Side-chain swaps in a minibinder against a DUF2087 protein

The target was a DUF2087 domain-containing protein from Bacillales.

Target sequence: MSEQVNNDLTKDEKLKTSVLRNFITDQGSIKQLPSQLKKRLIVLEHIAAQIKPDQHYTEKEINDFIKPLHADYATIRRELYIHRFVNRDHEIYHVNDPSQWRDWRTLS

Starting minibinder: QSLYYPDAPPGDRREIERMFRKMLRQIARVGREQARHNGDPRDAARITREYARELVRELRREALERFGVDPKVNLQ

This is the structural model for those sequences.
């Protein structure tokens, strides 16, 4: 792999580490949802990774999962859906395969 | 862009219309955000449309719960 590609991966890893340190508490909750899109996607990816992949959730159940992480659970649920971290069908949610998730690494 | 719904008292109408204007501003804000980012333009357009559809869903639910009406929303 070229030196430029390795430098880009290292930069991305450093950014992710910094964002998670700044926006996630030691107990795993979210201090606040970042206003910048790239940082916000990093936090959403972190949340999506905690959702059980083979489980279907009612809207209440996905809300109950998010509430301990952040008080504005409706915003987080909406953001997870529109960036393809989760899918919704007839008010039932499930986490998508990570290949479908909006990739923050593709943003400039 | 239009909003229409069954008869409602004038105060309820003003509140429903305020909710609609707020929704339109939120959609525009998201559209500008997605347009600024370096990524697939089709993905940006899709995300804005999905966001708009989600906000319409939430507005209709809120209007039904608070005012007993189900407004029809045209974003075109």
């Amino acid at each position: 792999m070229s030196e430029q590609v390795n430098n880009d991966l290292t930069k991305d890893e450093k950014l992710k580490t910094s964002v998670l340190r700044n926006f996630i508490t030691d107990q795993g909750s979210i201090k606040q949802l970042p206003s910048q899109l790239k940082k916000r996607l990093i936090v959403l990816e972190h949340i999506a990774a905690q959702i059980k992949p083979d489980q279907h959730y009612t809207e209440k159940e996905i809300n109950d999962f998010i509430k301990p992480l952040h008080a504005d659970y409706a915003t987080i649920r909406r953001e997870l859906y529109i960036h393809r971290f989760v899918n919704r069908d007839h008010e039932i949610y499930h986490v998508n395969d990570p290949s479908q998730w909006r990739d923050w690494r593709t943003l400039s | 862009q239009s909003l229409y719904y069954p008869d409602a008292p004038p105060g309820d109408r003003r509140e429903i219309e305020r909710m609609f204007r707020k929704m339109l501003r939120q959609i525009a804000r998201v559209g500008r955000e997605q347009a600024r980012h370096n990524g697939d333009p089709r993905d940006a357009a899709r995300i804005t449309r999905e966001y708009a559809r989600e906000l319409v869903r939430e507005l209709r639910r809120e209007a039904l719960e608070r005012f007993g009406v189900d407004p029809k929303v045209n974003l075109q």

All structures were computer models, and all effects on binding were predicted from them rather than measured.

1. The swap p.Tyr51Arg was predicted to weaken binding. Binder Tyr51 had rested against target Arg78 and Ile82, whereas the variant could not be placed reliably. Trading an aromatic ring for a positive charge beside Arg78 probably cost packing and added repulsion.

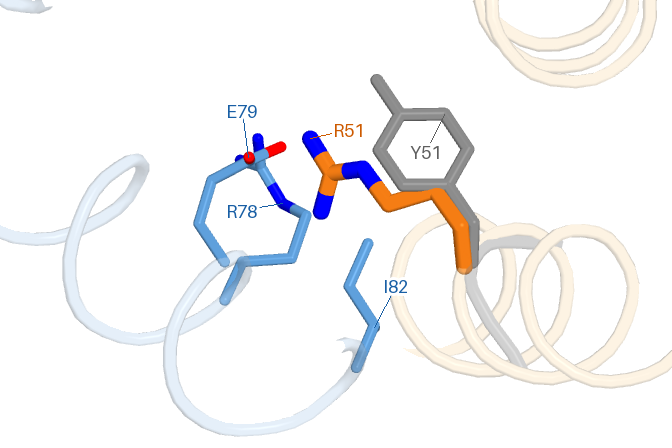
The p.Tyr51Arg swap overlaid on the earlier pose, with the old side chain gray, the new one orange, and target Arg78, Glu79 and Ile82 blue. Dashes in these pictures mark polar contacts in a single prediction; only those that persist from model to model count as bonds in the text.

2. With p.Glu33Gln and p.Glu58Gln, predicted binding was reduced relative to the starting design. Binder Glu33 had lain against target Leu37 and formed a salt bridge with Arg40, while binder Glu58 had paired with target Arg78. Glutamine is similar in size but uncharged, and no dependable pose emerged. Either swap could have been responsible.

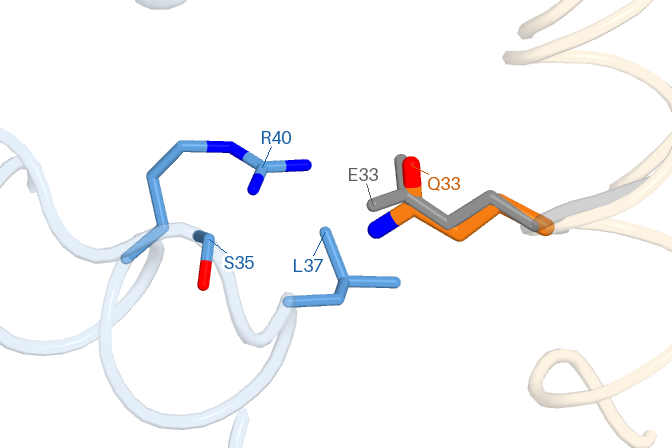
The p.Glu33Gln swap on the earlier pose, with target Ser35, Leu37 and Arg40.

3. The swap p.Glu58Trp left predicted binding essentially unchanged and was not kept. The salt bridge to target Arg78 gave way to a glancing contact, suggesting that this charge pair was dispensable in the starting design.

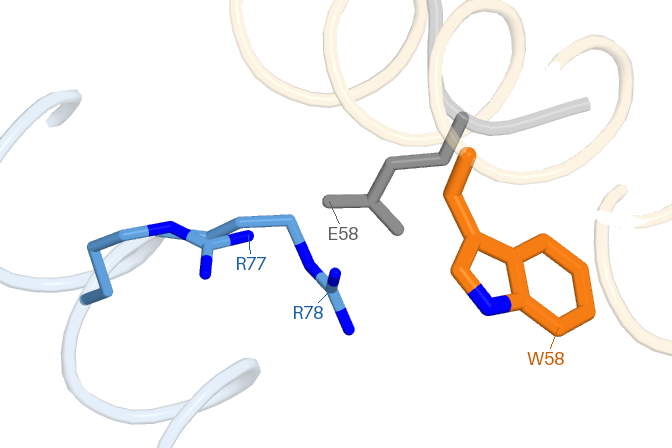
The p.Glu58Trp swap beside target Arg77 and Arg78.

4. Together, p.His37Tyr and p.Glu58Asp were predicted to strengthen binding, and this variant became the best design so far. Binder Tyr37 lay against target Leu37 and Leu107, as histidine had, and the shorter Asp58 preserved the salt bridge to target Arg78. These similar contacts did not explain the gain.

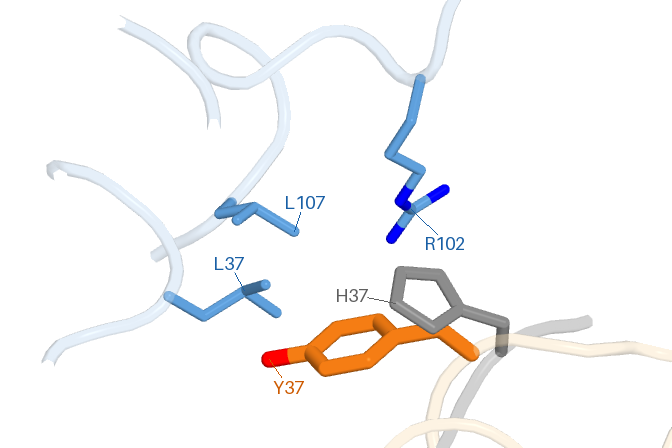
The p.His37Tyr swap in the new pose, with target Leu37, Arg102 and Leu107.

5. The p.Glu54Leu variant was expected to be a much stronger binder, and the swap was carried forward. Binder Glu54 had leaned on target Arg78 and formed a salt bridge with Arg88. Leucine gave up that bridge but nestled against both arginines and target Tyr81. The aromatic ring and the arginines' hydrocarbon stems apparently made a patch better suited to a nonpolar partner.

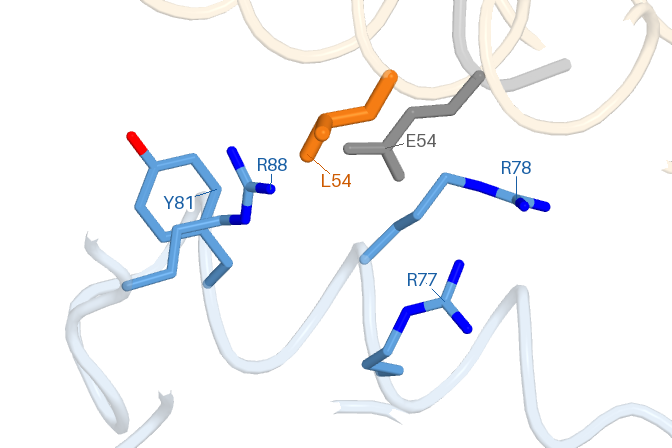
The p.Glu54Leu swap among target Arg77, Arg78, Tyr81 and Arg88.

6. A variant carrying p.Leu54Gln and p.Arg61His ranked far lower than the best design so far. Binder Gln54 still met target Arg78 and Tyr81 but lost Arg88, and binder His61 kept neither of arginine's salt bridges to target Glu59 and Glu91. Poorer nonpolar packing and lost charge pairing may both have contributed.

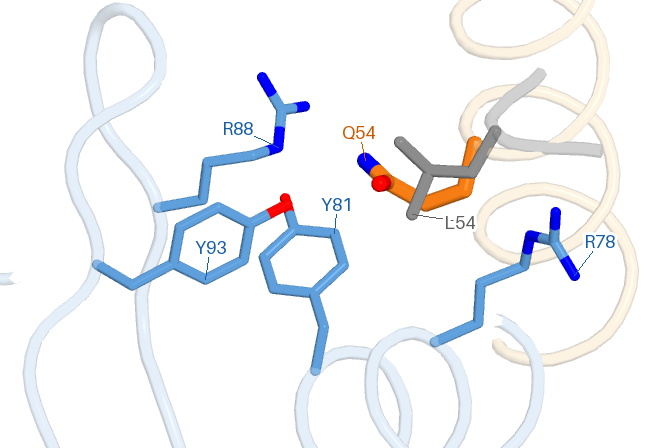
The p.Leu54Gln swap with target Arg78, Tyr81, Arg88 and Tyr93.

7. Predicted binding was about the same after the reversal p.Tyr37His, so tyrosine stayed. Either ring lay against target Leu37 and Leu107, and in the variant binder Tyr51 gained a hydrogen bond to target Glu79. This hinted that Asp58 had mattered more in variant 4, although the background had since changed.

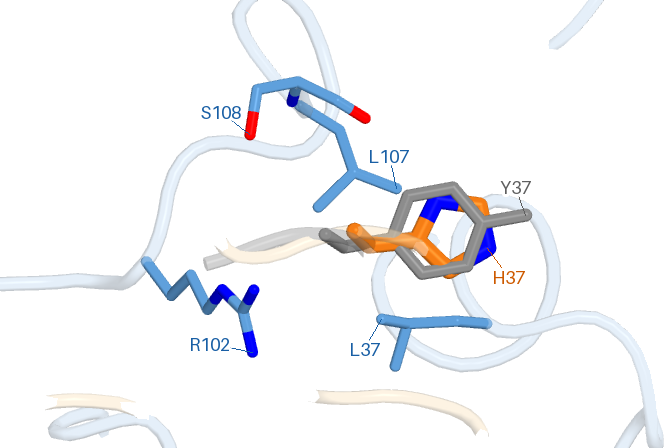
The p.Tyr37His swap near target Leu37, Arg102, Leu107 and Ser108.

8. Combining p.Gln34Thr with p.Leu54His was predicted to weaken binding greatly. Binder Gln34 had only grazed target His83 and Arg102, and threonine found no lasting partner. Binder His54 stayed against target Tyr81 and Arg88, hydrogen-bonding to the latter, but lost Arg78. Removing leucine seemed the likelier cause, though the swaps were not separated.

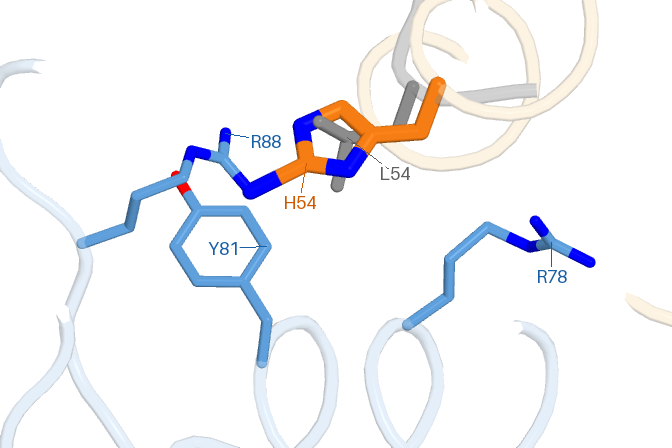
The p.Leu54His swap beside target Arg78, Tyr81 and Arg88.

9. With p.Leu54Tyr and p.Arg61Gly, predicted binding was sharply reduced. Binder Tyr54 retained packing with target Arg78 and Arg88 and made hydrogen bonds to Arg88 and Tyr93, but lost contact with Tyr81. Glycine at binder position 61 abolished the salt bridges to target Glu59 and Glu91. The new hydrogen bonds apparently could not repay these combined losses.

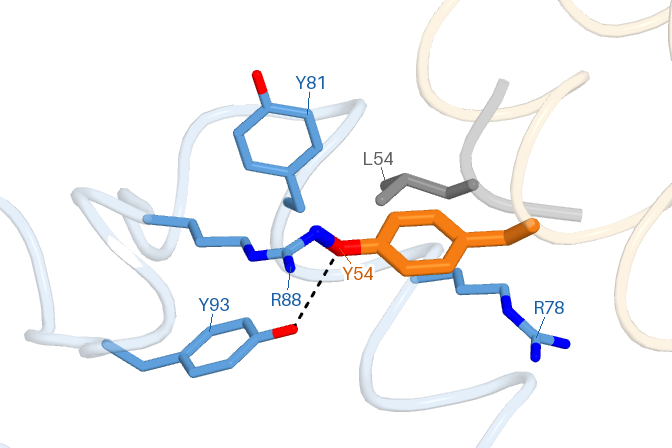
The p.Leu54Tyr swap among target Arg78, Tyr81, Arg88 and Tyr93.

10. The variant with p.Tyr37Arg and p.Glu50Lys was expected to be a much weaker binder. Binder Tyr37 had covered target Leu37 and Leu107, while binder Glu50 had brushed target Tyr81. Modelling gave no trustworthy complex, perhaps because both swaps made the binder more positive opposite an arginine-rich surface.

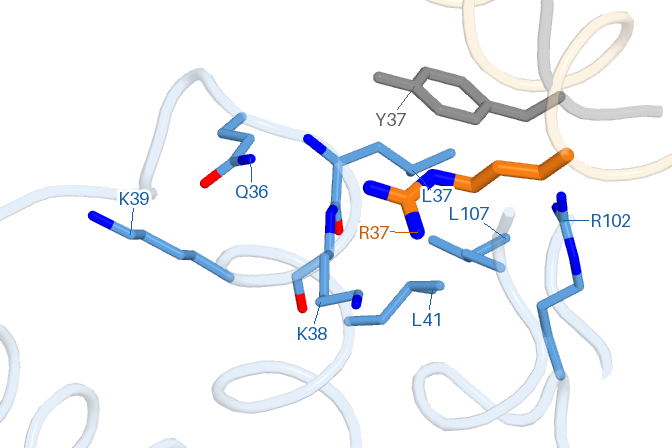
The p.Tyr37Arg swap on the earlier pose, with target residues including Leu37, Lys38, Lys39, Arg102 and Leu107.

11. The pairing of p.Tyr37His and p.Asp58Thr ranked far lower, and its placement on the target was uncertain. Binder Asp58, though close to target Glu59, had formed salt bridges with target Arg77 and Arg78. Since p.Tyr37His alone had been neutral, threonine was the probable cause. Tryptophan had been tolerated here earlier, so threonine's poor fit to helices may have mattered alongside the lost charge.

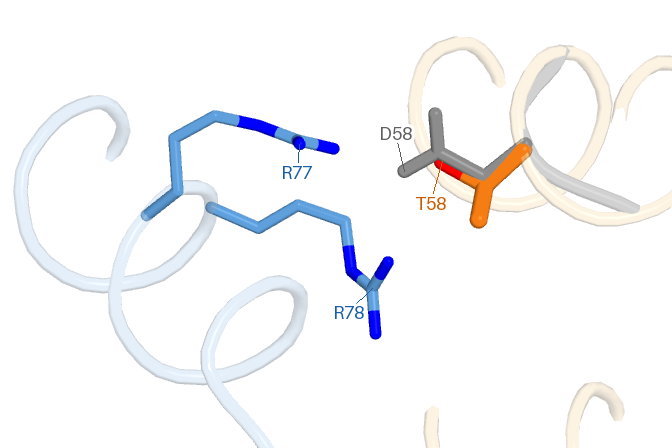
The p.Asp58Thr swap on the earlier pose, beside target Arg77 and Arg78.

12. Introducing p.Ile47Asn and p.Tyr51Glu was predicted to weaken binding severely. Both original side chains had rested on target Ile82, and neither replacement did. The binder shifted: its Asn47 skimmed target Arg88, and its Glu51 met target Tyr81 and paired with Arg78 and Arg88. Binder Glu33, Tyr37 and Leu54 lost their respective contacts with target Arg40, Leu37 and Tyr81. Nonpolar cover over Ile82 therefore seemed to hold the wider interface in register.

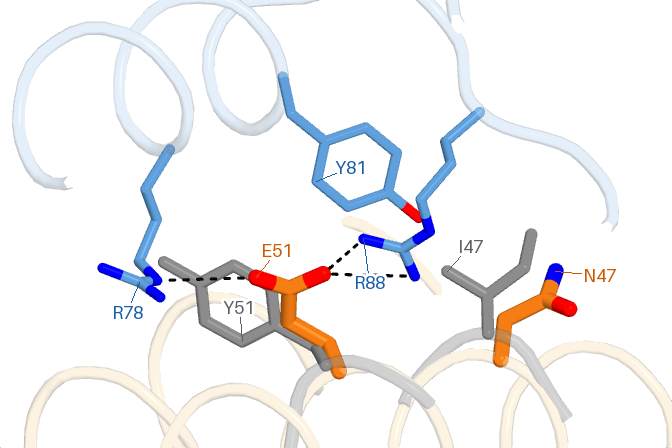
The p.Tyr51Glu and p.Ile47Asn swaps in the new pose, with target Arg78, Tyr81 and Arg88.

13. Predicted binding was greatly improved by p.Leu55Ala, which joined the best design so far. Alanine touched target Arg78, as leucine had, while new packing appeared between binder Arg29 and target Arg40, and between binder Asp58 and target Ala74. The small, helix-favoring residue may have let the binder settle closer.

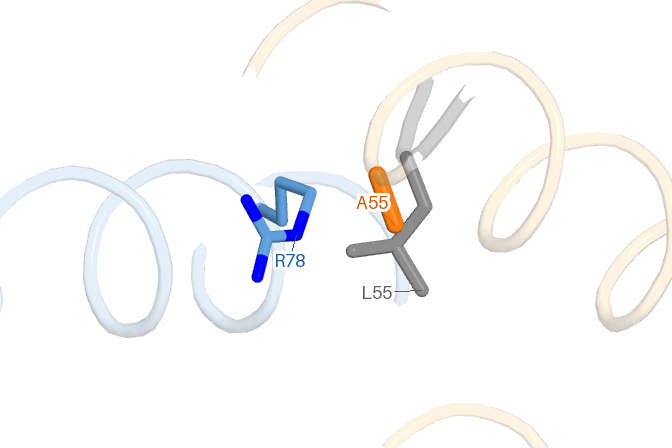
The p.Leu55Ala swap next to target Arg78.

14. The p.Gln26Asn variant ranked about level with the best design so far and was not adopted. Binder Gln26 had lain against target Thr75 and hydrogen-bonded to both Thr75 and Arg78. The shorter amide kept only the bond to Thr75, suggesting that the other contacts added little.

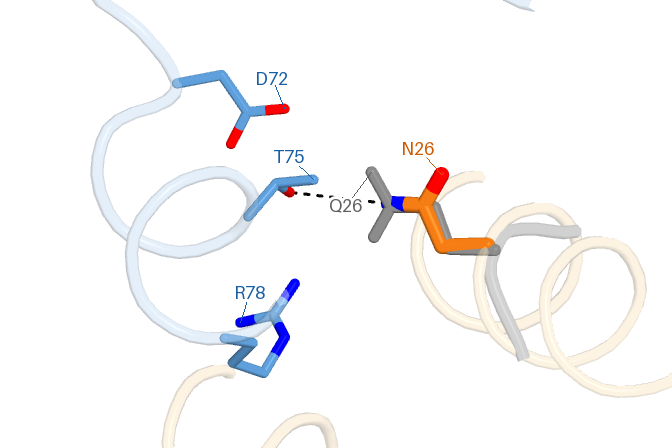
The p.Gln26Asn swap with target Asp72, Thr75 and Arg78.

15. The swaps p.Glu33Asp and p.Asp58Asn greatly reduced predicted binding, leaving no convincing pose. The first shortened the acid that had reached target Leu37 and Arg40. The second neutralized the acid that had touched target Ala74 and paired with Arg77 and Arg78. Lost reach, lost charge or both could have been responsible.

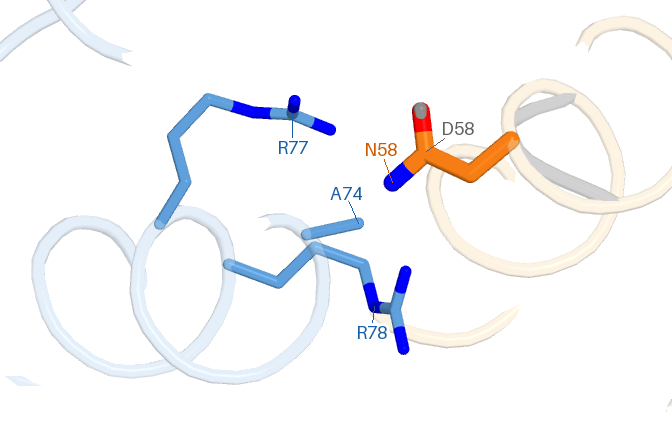
The p.Asp58Asn swap on the earlier pose, near target Ala74, Arg77 and Arg78.

16. With p.Tyr37His and p.Arg57Lys, predicted binding was effectively unchanged, and neither swap was kept. Binder His37 retained contact with target Leu37 and Leu107 but not Ser108. Binder Arg57 and Arg61 had each paired with both target Glu59 and Glu91; now Lys57 paired with Glu91 and Arg61 with Glu59. One partner for each target acid appeared sufficient.

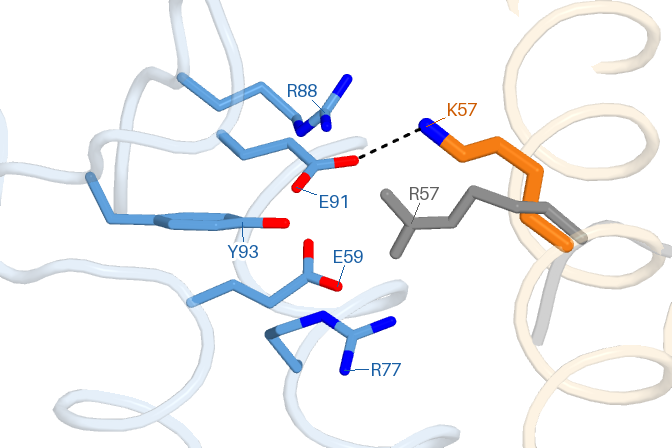
The p.Arg57Lys swap among target Glu59, Arg77, Arg88, Glu91 and Tyr93.

The best design overall was variant 13, which carried p.His37Tyr, p.Glu54Leu, p.Leu55Ala and p.Glu58Asp. It had a confidently modelled interface and was expected to be a much stronger binder than the starting design.

Final minibinder: QSLYYPDAPPGDRREIERMFRKMLRQIARVGREQARYNGDPRDAARITREYARLAVRDLRREALERFGVDPKVNLQ

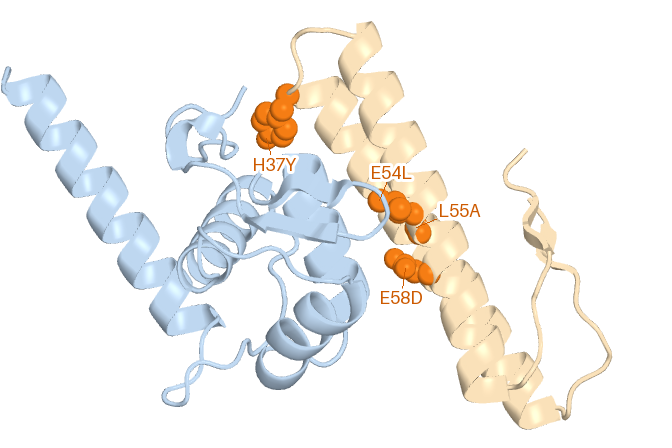
The final complex, with the target pale blue, the binder pale orange and the side chains that differ from the start as orange spheres.

The predictions favored a compact nonpolar center on the binder's second helix. The clearest preferences were leucine at position 54, against target Arg78, Tyr81 and Arg88, and alanine rather than leucine at 55. Beside them, binder Ile47 and Tyr51 covered target Ile82.

Around that center, the predictions favored complementary charges, although this evidence came mostly from paired swaps: binder Glu33 facing target Arg40, binder Asp58 facing target Arg77 and Arg78, and basic residues at binder positions 57 and 61 facing target Glu59 and Glu91. Binder position 37 accepted tyrosine or histidine, 26 accepted glutamine or asparagine, and 57 accepted arginine or lysine.

They argued against arginine at binder position 51 and probably threonine at 58. With less certainty about the individual swaps, they also disfavored polar or aromatic replacements for Leu54, polar residues at 47 and 51, positive charges at 37 and 50, shortening or neutralizing Glu33, asparagine at 58, and removing Arg61.